Interviewer: We start with an 82-residue minibinder against staphostatin B from Staphylococcus aureus.

Target: MYQLQFINLVYDTTKLTHLEQTNINLFIGNWSNHQLQKSICIRHGDDTSHNQYHILFIDTAHQRIKFSSIDNEEIIYILDYDDTQHILMQTSSKQGIGTSRPIVYERLV

Starting binder: GVRELAYIAKNGKVYRFDVEVEKSFGGYLVTVKDENGKIYRLFIPEEIVEYYAFYNNFPDVDDLRIVVYDMQFYVLEEIVKQ

Predicted structure:
């Protein structure tokens, strides 16, 4: 059975540049890892969304973002864009040592 | 070259920094410039950057400057907290 994680990214679009918004948009979509039987659904969210995540850091040149859940800010999620069909996700902690190995997610459909 | 990094605080305020990373002997020279023009300079030894890349499972290690830019997340957080 696949585990499904909903990620609703919350940020103020009026405060971000077009390049920053484009960088975030790379990750929007449905993604899965078949070996782990895990799917992630990344969407634009707002303050009425369930499963809200706040964007913390944007590196547009590397196509990398970091974000955390509003419900557990001690876990930092990291996304790297590989290509239109693949993204990499890692988890880290604010106070922990190190970051998980990247999990490759493939775009669904 | 110069790369713009964005740090977003909990209240939603976006802080932008111009960051330049230059490889030097023994490591990396980092210049961070905030929106007010204040300049922060630091040197990060190459072995520290390599340790960070390894410990954080960095997916691309061919150009360690990419790792140095990522390390600035923590520096920017400290600047914003002051």
């Amino acid at each position: 059975m696949y585990q499904l994680q909903f990620i609703n990214l919350v940020y103020d679009t009026t405060k971000l540049t077009h390049l920053e918004q484009t960088n975030i948009n790379l990750f929007i979509g449905n993604w899965s890892n078949h070996q782990l039987q895990k799917s992630i659904c990344i969407r634009h969210g707002d303050d009425t969304s369930h499963n809200q995540y706040h964007i913390l850091f944007i590196d547009t040149a590397h196509q990398r973002i970091k974000f955390s859940s509003i419900d557990n800010e001690e876990i930092i999620y990291i996304l790297d864009y590989d290509d239109t069909q693949h993204i990499l996700m890692q988890t880290s902690s604010k106070q922990g040592i190190g970051t998980s190995r990247p999990i490759v997610y493939e775009r669904l459909v | 070259g110069v790369r713009e990094l964005a740090y977003i605080a909990k209240n939603g305020k976006v802080y932008r920094f111009d960051v330049e990373v230059e490889k030097s002997f023994g490591g990396y020279l980092v210049t961070v410039k905030d929106e007010n023009g204040k300049i922060y300079r630091l040197f990060i030894p190459e072995e520290i950057v390599e340790y960070y890349a390894f410990y954080n499972n960095f997916p691309d290690v061919d150009d360690l400057r990419i790792v140095v830019y990522d390390m600035q997340f923590y520096v920017l957080e400290e600047i914003v907290k002051q």

How does it sit?

Designer: Every structure and outcome here is computed, not measured. The binder's first strand pairs with the target's backbone at L56 and I58. Its first helix and the following loop meet target residues 97 to 101, while its second helix faces target F57, H62, R64 and K66.

Interviewer: Step one changes the binder: R to W at position 3, Y to F at 28 and I to Q at 66. R3 touches target A61, I66 target H62, and Y28 nothing. Harmful or helpful?

Designer: Helpful, by prediction, so all three stay. Q66 keeps its contact and hydrogen-bonds to target D80. W3 only brushes target T60, but binder E4 gains hydrogen bonds there. Either site might explain the gain.

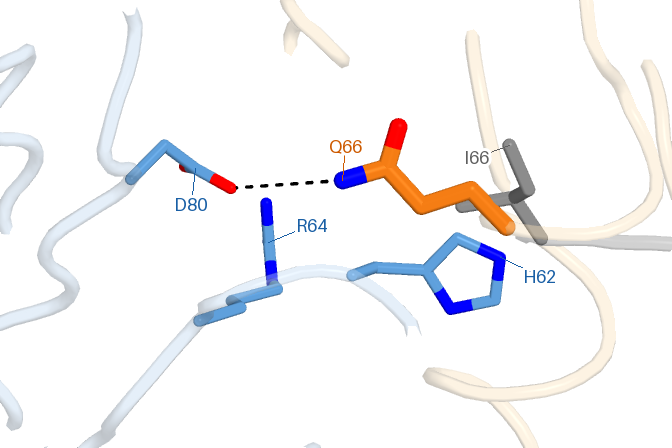
I to Q at 66 near target H62, R64 and D80, with the old side chain gray, the new orange and the target blue. Each close-up shows one of several predicted models, with close polar atoms joined by dashes; the text goes by what most predictions agree on, which may be fewer bonds.

Interviewer: Next come E to S at position 4, N to G at 57 and Q to D at 66. The originals bond to target T60, Q90 and T99, and D80, respectively. Does it attach better?

Designer: No, far less well in the prediction. S4 keeps a backbone bond, but G57 and D66 scarcely reach the target. Lost hydrogen bonds probably contribute.

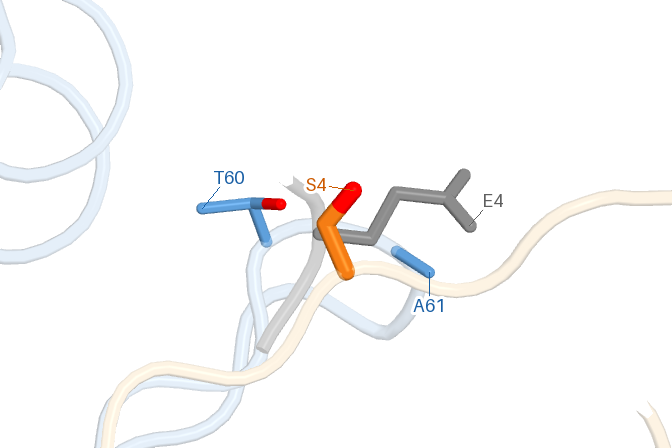
E to S at 4 beside target T60 and A61.

Interviewer: Take F to Q at position 58, Y to D at 69 and F to V at 73. These rings rest on target R64; D59, A61 and H62; and F57, K66 and I76. Might binding be poorer?

Designer: Yes, much poorer binding is expected. Q58 and D69 make only glancing contact, V73 loses target I76, and the binder shifts. Smaller side chains probably cannot cover the same surface.

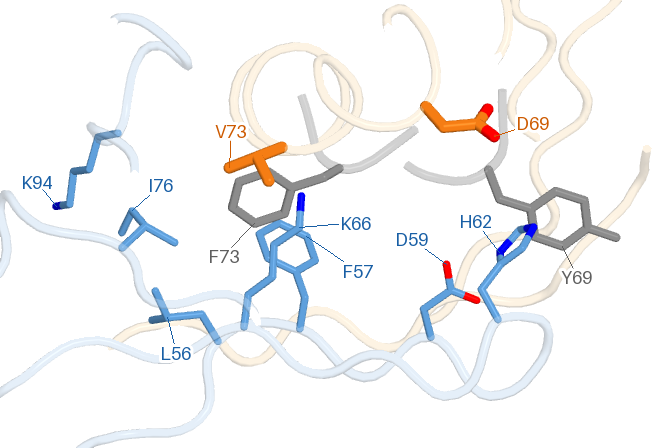
F to V at 73 and Y to D at 69, with target F57, H62, K66 and I76.

Interviewer: What's the verdict on V to I at position 32, K to E at 33 and L to H at 76? Only L76 reaches the target, grazing its F57.

Designer: Unfavorable: much weaker predicted binding. None of the new residues holds a target contact, so the cause is unclear. The binder's own fold may suffer.

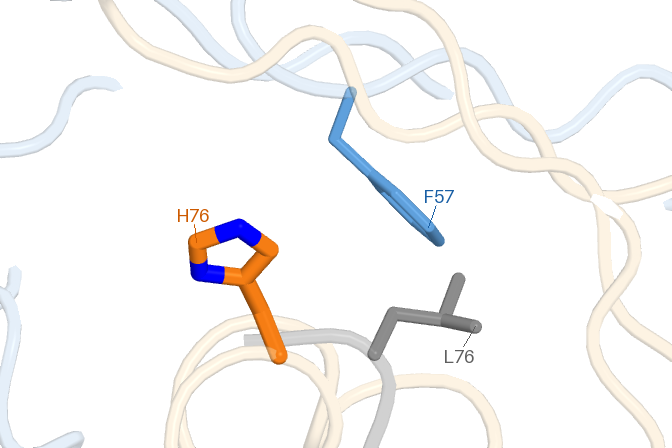
L to H at 76 near target F57.

Interviewer: Do N to D at position 11, F to Y at 54 and Y to A at 74 impair binding? None has a steady target contact beforehand.

Designer: No, predicted binding improves slightly, making this the best design so far. D11 brushes target K15, binder F73 gains target L56, and binder Q66 loses its hydrogen bond. No clear cause emerges.

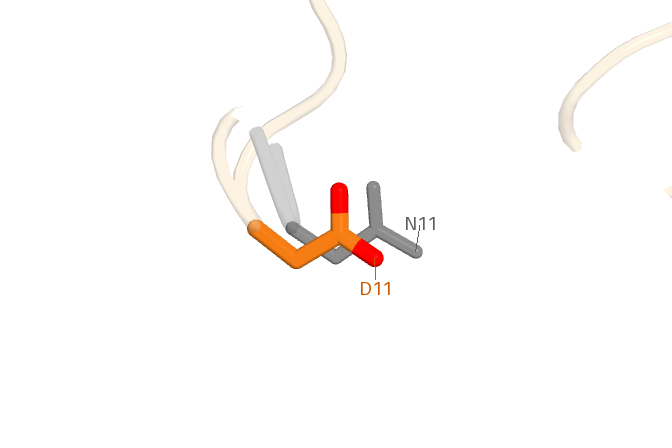
N to D at binder position 11.

Interviewer: Consider W to N at position 3, I to N at 8 and Q to S at 66. W3 grazes target E20 and T60, I8 lies against target I55 and L56, and Q66 against target H62. Would dropping this miss a better binder?

Designer: No, drop it; predicted binding falls sharply. N3 meets target A61, S66 keeps its contact, and N8 adds hydrogen bonds to target H54 and I55. Those may not repay stripping water from an amide in a hydrophobic patch.

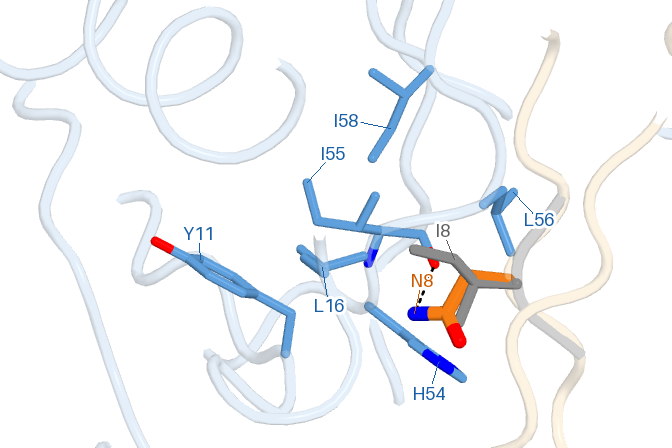
I to N at 8 among target H54, I55 and L56.

Interviewer: Now Y to Q at position 55, N to D at 57 and Q to S at 66. Y55 covers target I97 and G98, N57 meets target Q90 and residues 99 to 101, and Q66 target H62. Help or harm?

Designer: Predicted harm. S66 holds its contact, but Q55 only skims the target's loop. D57 loses the bond to target T99's backbone, plausibly because aspartate lacks asparagine's hydrogen-bond donor.

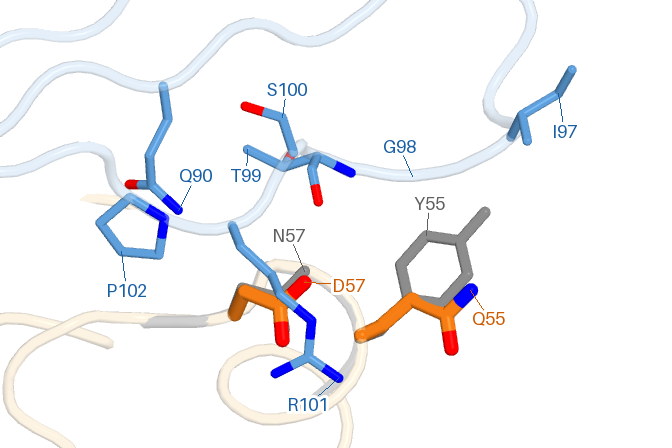
N to D at 57 and Y to Q at 55, by target Q90 and residues 97 to 102.

Interviewer: Does it attach better with E to S at position 4, Y to E at 51 and P to E at 59? E4 meets target T60 and A61, P59 target L88, and Y51 nothing.

Designer: No, it is predicted to attach far less well. S4 keeps the bonds to target T60, E51 makes no contact, and E59 trades target L88 for P102. Losing proline may loosen the binder's loop.

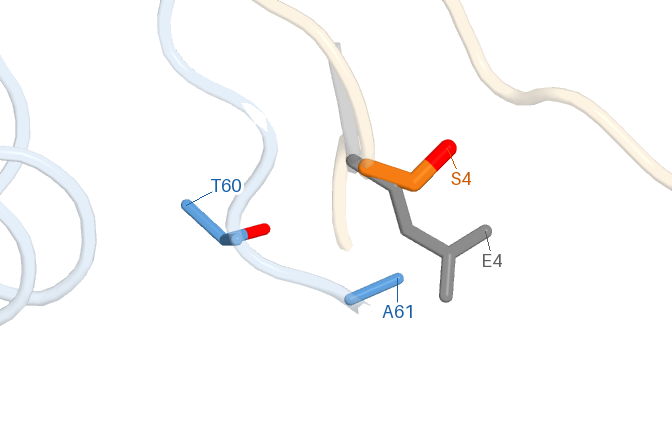
E to S at 4 with target T60 and A61.

Interviewer: Might L to Y at position 5, A to H at 6 and R to Y at 16 weaken binding? L5 touches target F57 and D59, A6 pairs with target I58, and R16 bonds to target K15 and E20.

Designer: Yes, far poorer binding is expected. The binder cannot be placed reliably, so its new contacts are unknown. Bulkier residues might obstruct strand pairing.

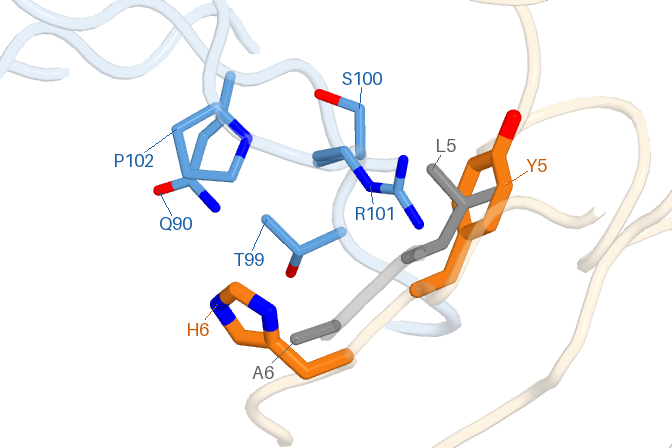
A to H at 6 and L to Y at 5, with the old binder overlaid on the new pose near target Q90 and residues 99 to 102.

Interviewer: Your verdict on A to I at position 6, Y to T at 69 and D to E at 70? A6 pairs with target I58, Y69 covers target D59, A61 and H62, and D70 forms salt bridges with target R64 and K66.

Designer: Strongly unfavorable, as computed. I6 still pairs and adds packing on target E20 and I58, and E70 keeps both bridges. But T69 hardly reaches the target and binder E4 loses its hydrogen bonds, which may explain the decline.

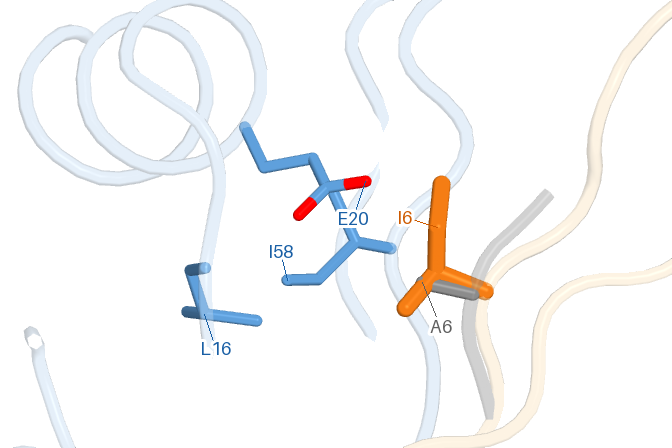
A to I at 6 near target L16, E20 and I58.

Interviewer: Do N to S at position 36, E to K at 50 and Q to M at 72 impair binding? All three lack steady target contacts.

Designer: No, modelled binding improves, and this becomes the best design so far. The new residues also lack such contacts. Binder I8 picks up target I58, but the contacts do not really explain the gain.

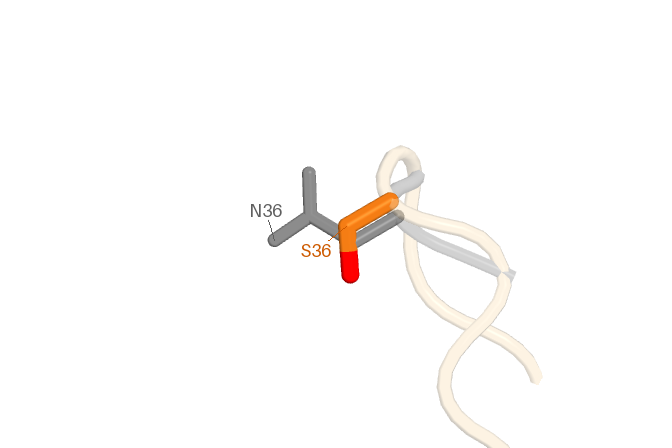
N to S at binder position 36.

Interviewer: Suppose I skip I to F at position 8, S to K at 36 and F to Y at 73. I8 touches target I55, L56 and I58, F73 target L56, F57, K66 and I76, and S36 nothing. Am I missing a better binder?

Designer: No, predicted binding is about the same, so these are not kept. F8 adds target L16, Y73 retains target F57 and K66, and K36 stays clear. Both contact sites seem to tolerate these rings.

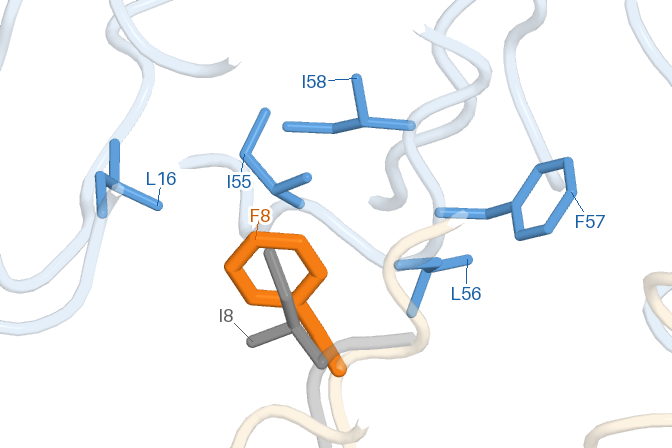
I to F at 8 among target L16, I55, L56 and I58.

Interviewer: Are L to Y at position 5, N to S at 56 and F to E at 73 harmful or helpful? L5 touches target F57 and D59, N56 target Q90 and T99, and F73 the patch around target F57.

Designer: Very harmful, by prediction. Y5 trades target F57 for I58, and S56 loses target T99. E73 forms a salt bridge with target K66 but loses target L56 and I76, suggesting that charge is a poor substitute for hydrophobic packing here.

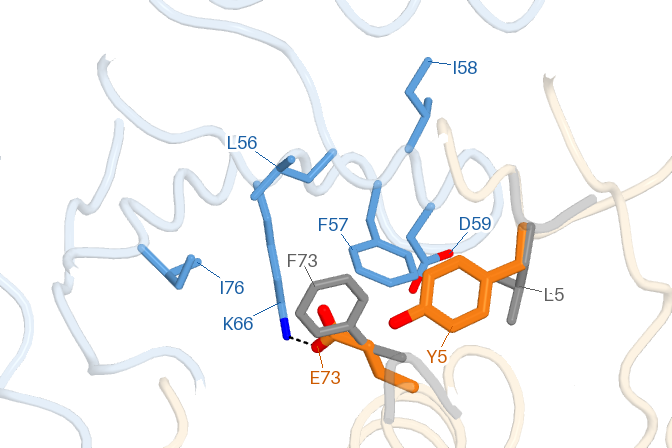
F to E at 73 and L to Y at 5, with target F57, D59, K66 and I76.

Interviewer: Is attachment better after W to R at position 3, E to R at 4 and Q to D at 66? W3 skims target T60 and A61, E4 bonds to target T60 near the like-charged target E20, and Q66 touches target H62.

Designer: No, it is predicted to be weaker. R3 gains a salt bridge with target D59 and D66 keeps its contact. However, R4 loses the backbone bonds and binder Y69 its packing, which probably outweighs the new bridge.

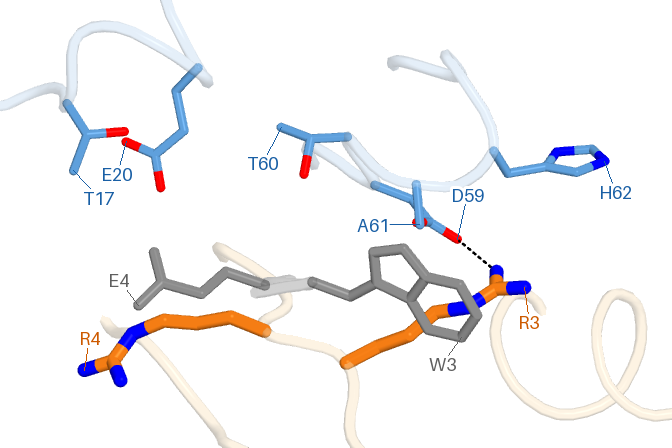
E to R at 4 and W to R at 3, near target E20, D59, T60 and A61.

Interviewer: Might K to N at position 10, D to E at 70 and F to V at 73 give poorer binding? K10 pairs with target E73, D70 with target R64 and K66, and binder F73 covers the patch around target F57.

Designer: Yes, much poorer binding is expected. The binder shifts, N10 loses contact, E70 keeps only target R64, and V73 only target F57. Lost salt bridges and packing may both matter.

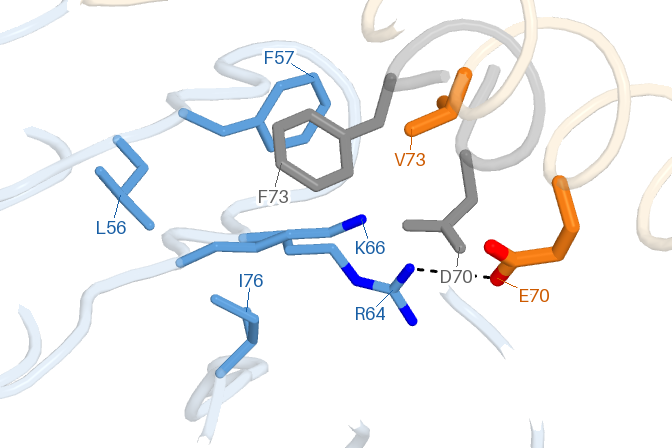
F to V at 73 and D to E at 70, with target F57, R64, K66 and I76.

Interviewer: And the verdict on W to R at position 3, E to S at 4 and N to G at 57? W3 grazes target T60 and A61, E4 bonds to target T60, and N57 to target Q90 and T99.

Designer: Unfavorable: far weaker computed binding. R3 again bridges to target D59, but S4 loses contact and G57 merely brushes target Q90. Both binder loops probably lose their anchoring.

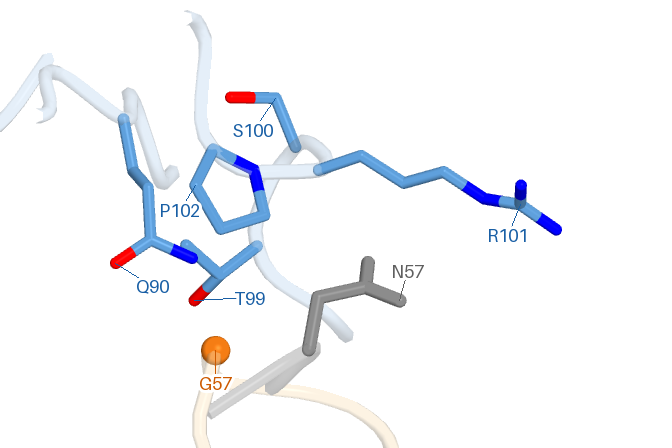
N to G at 57 beside target Q90, T99, S100 and R101.

Interviewer: Which design comes out best?

Designer: The one carrying steps one, five and eleven: GVWELAYIAKDGKVYRFDVEVEKSFGGFLVTVKDESGKIYRLFIPEEIVKYYAYYNNFPDVDDLRQVVYDMMFAVLEEIVKQ

It is predicted to bind far better than the start, with a confidently modelled interface.

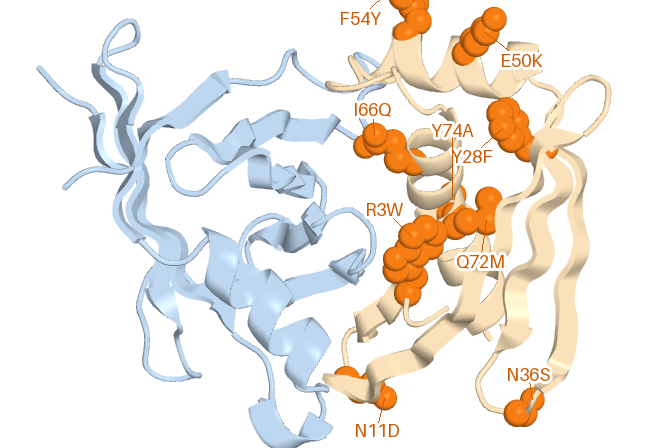
The final complex, with the target pale blue, the binder pale orange and side chains differing from the start as orange spheres.

Interviewer: So what does this target want?

Designer: Changes come in groups, so individual roles are inferred, and several retained changes lie outside the interface. The predictions favor backbone bonding through binder E4, A6 and I8, with leucine at 5, a small residue at 6 and a hydrophobic one at 8. They favor binder K10 and R16 opposite target E73 and E20, and binder D70 opposite target R64 and K66. Elsewhere on the binder, they favor aromatic rings at 55, 58, 69 and 73, asparagines at 56 and 57, proline at 59 and glutamine at 66. They argue against swapping those rings for small or charged residues, making position 8 polar, or putting glycine or aspartate at 57.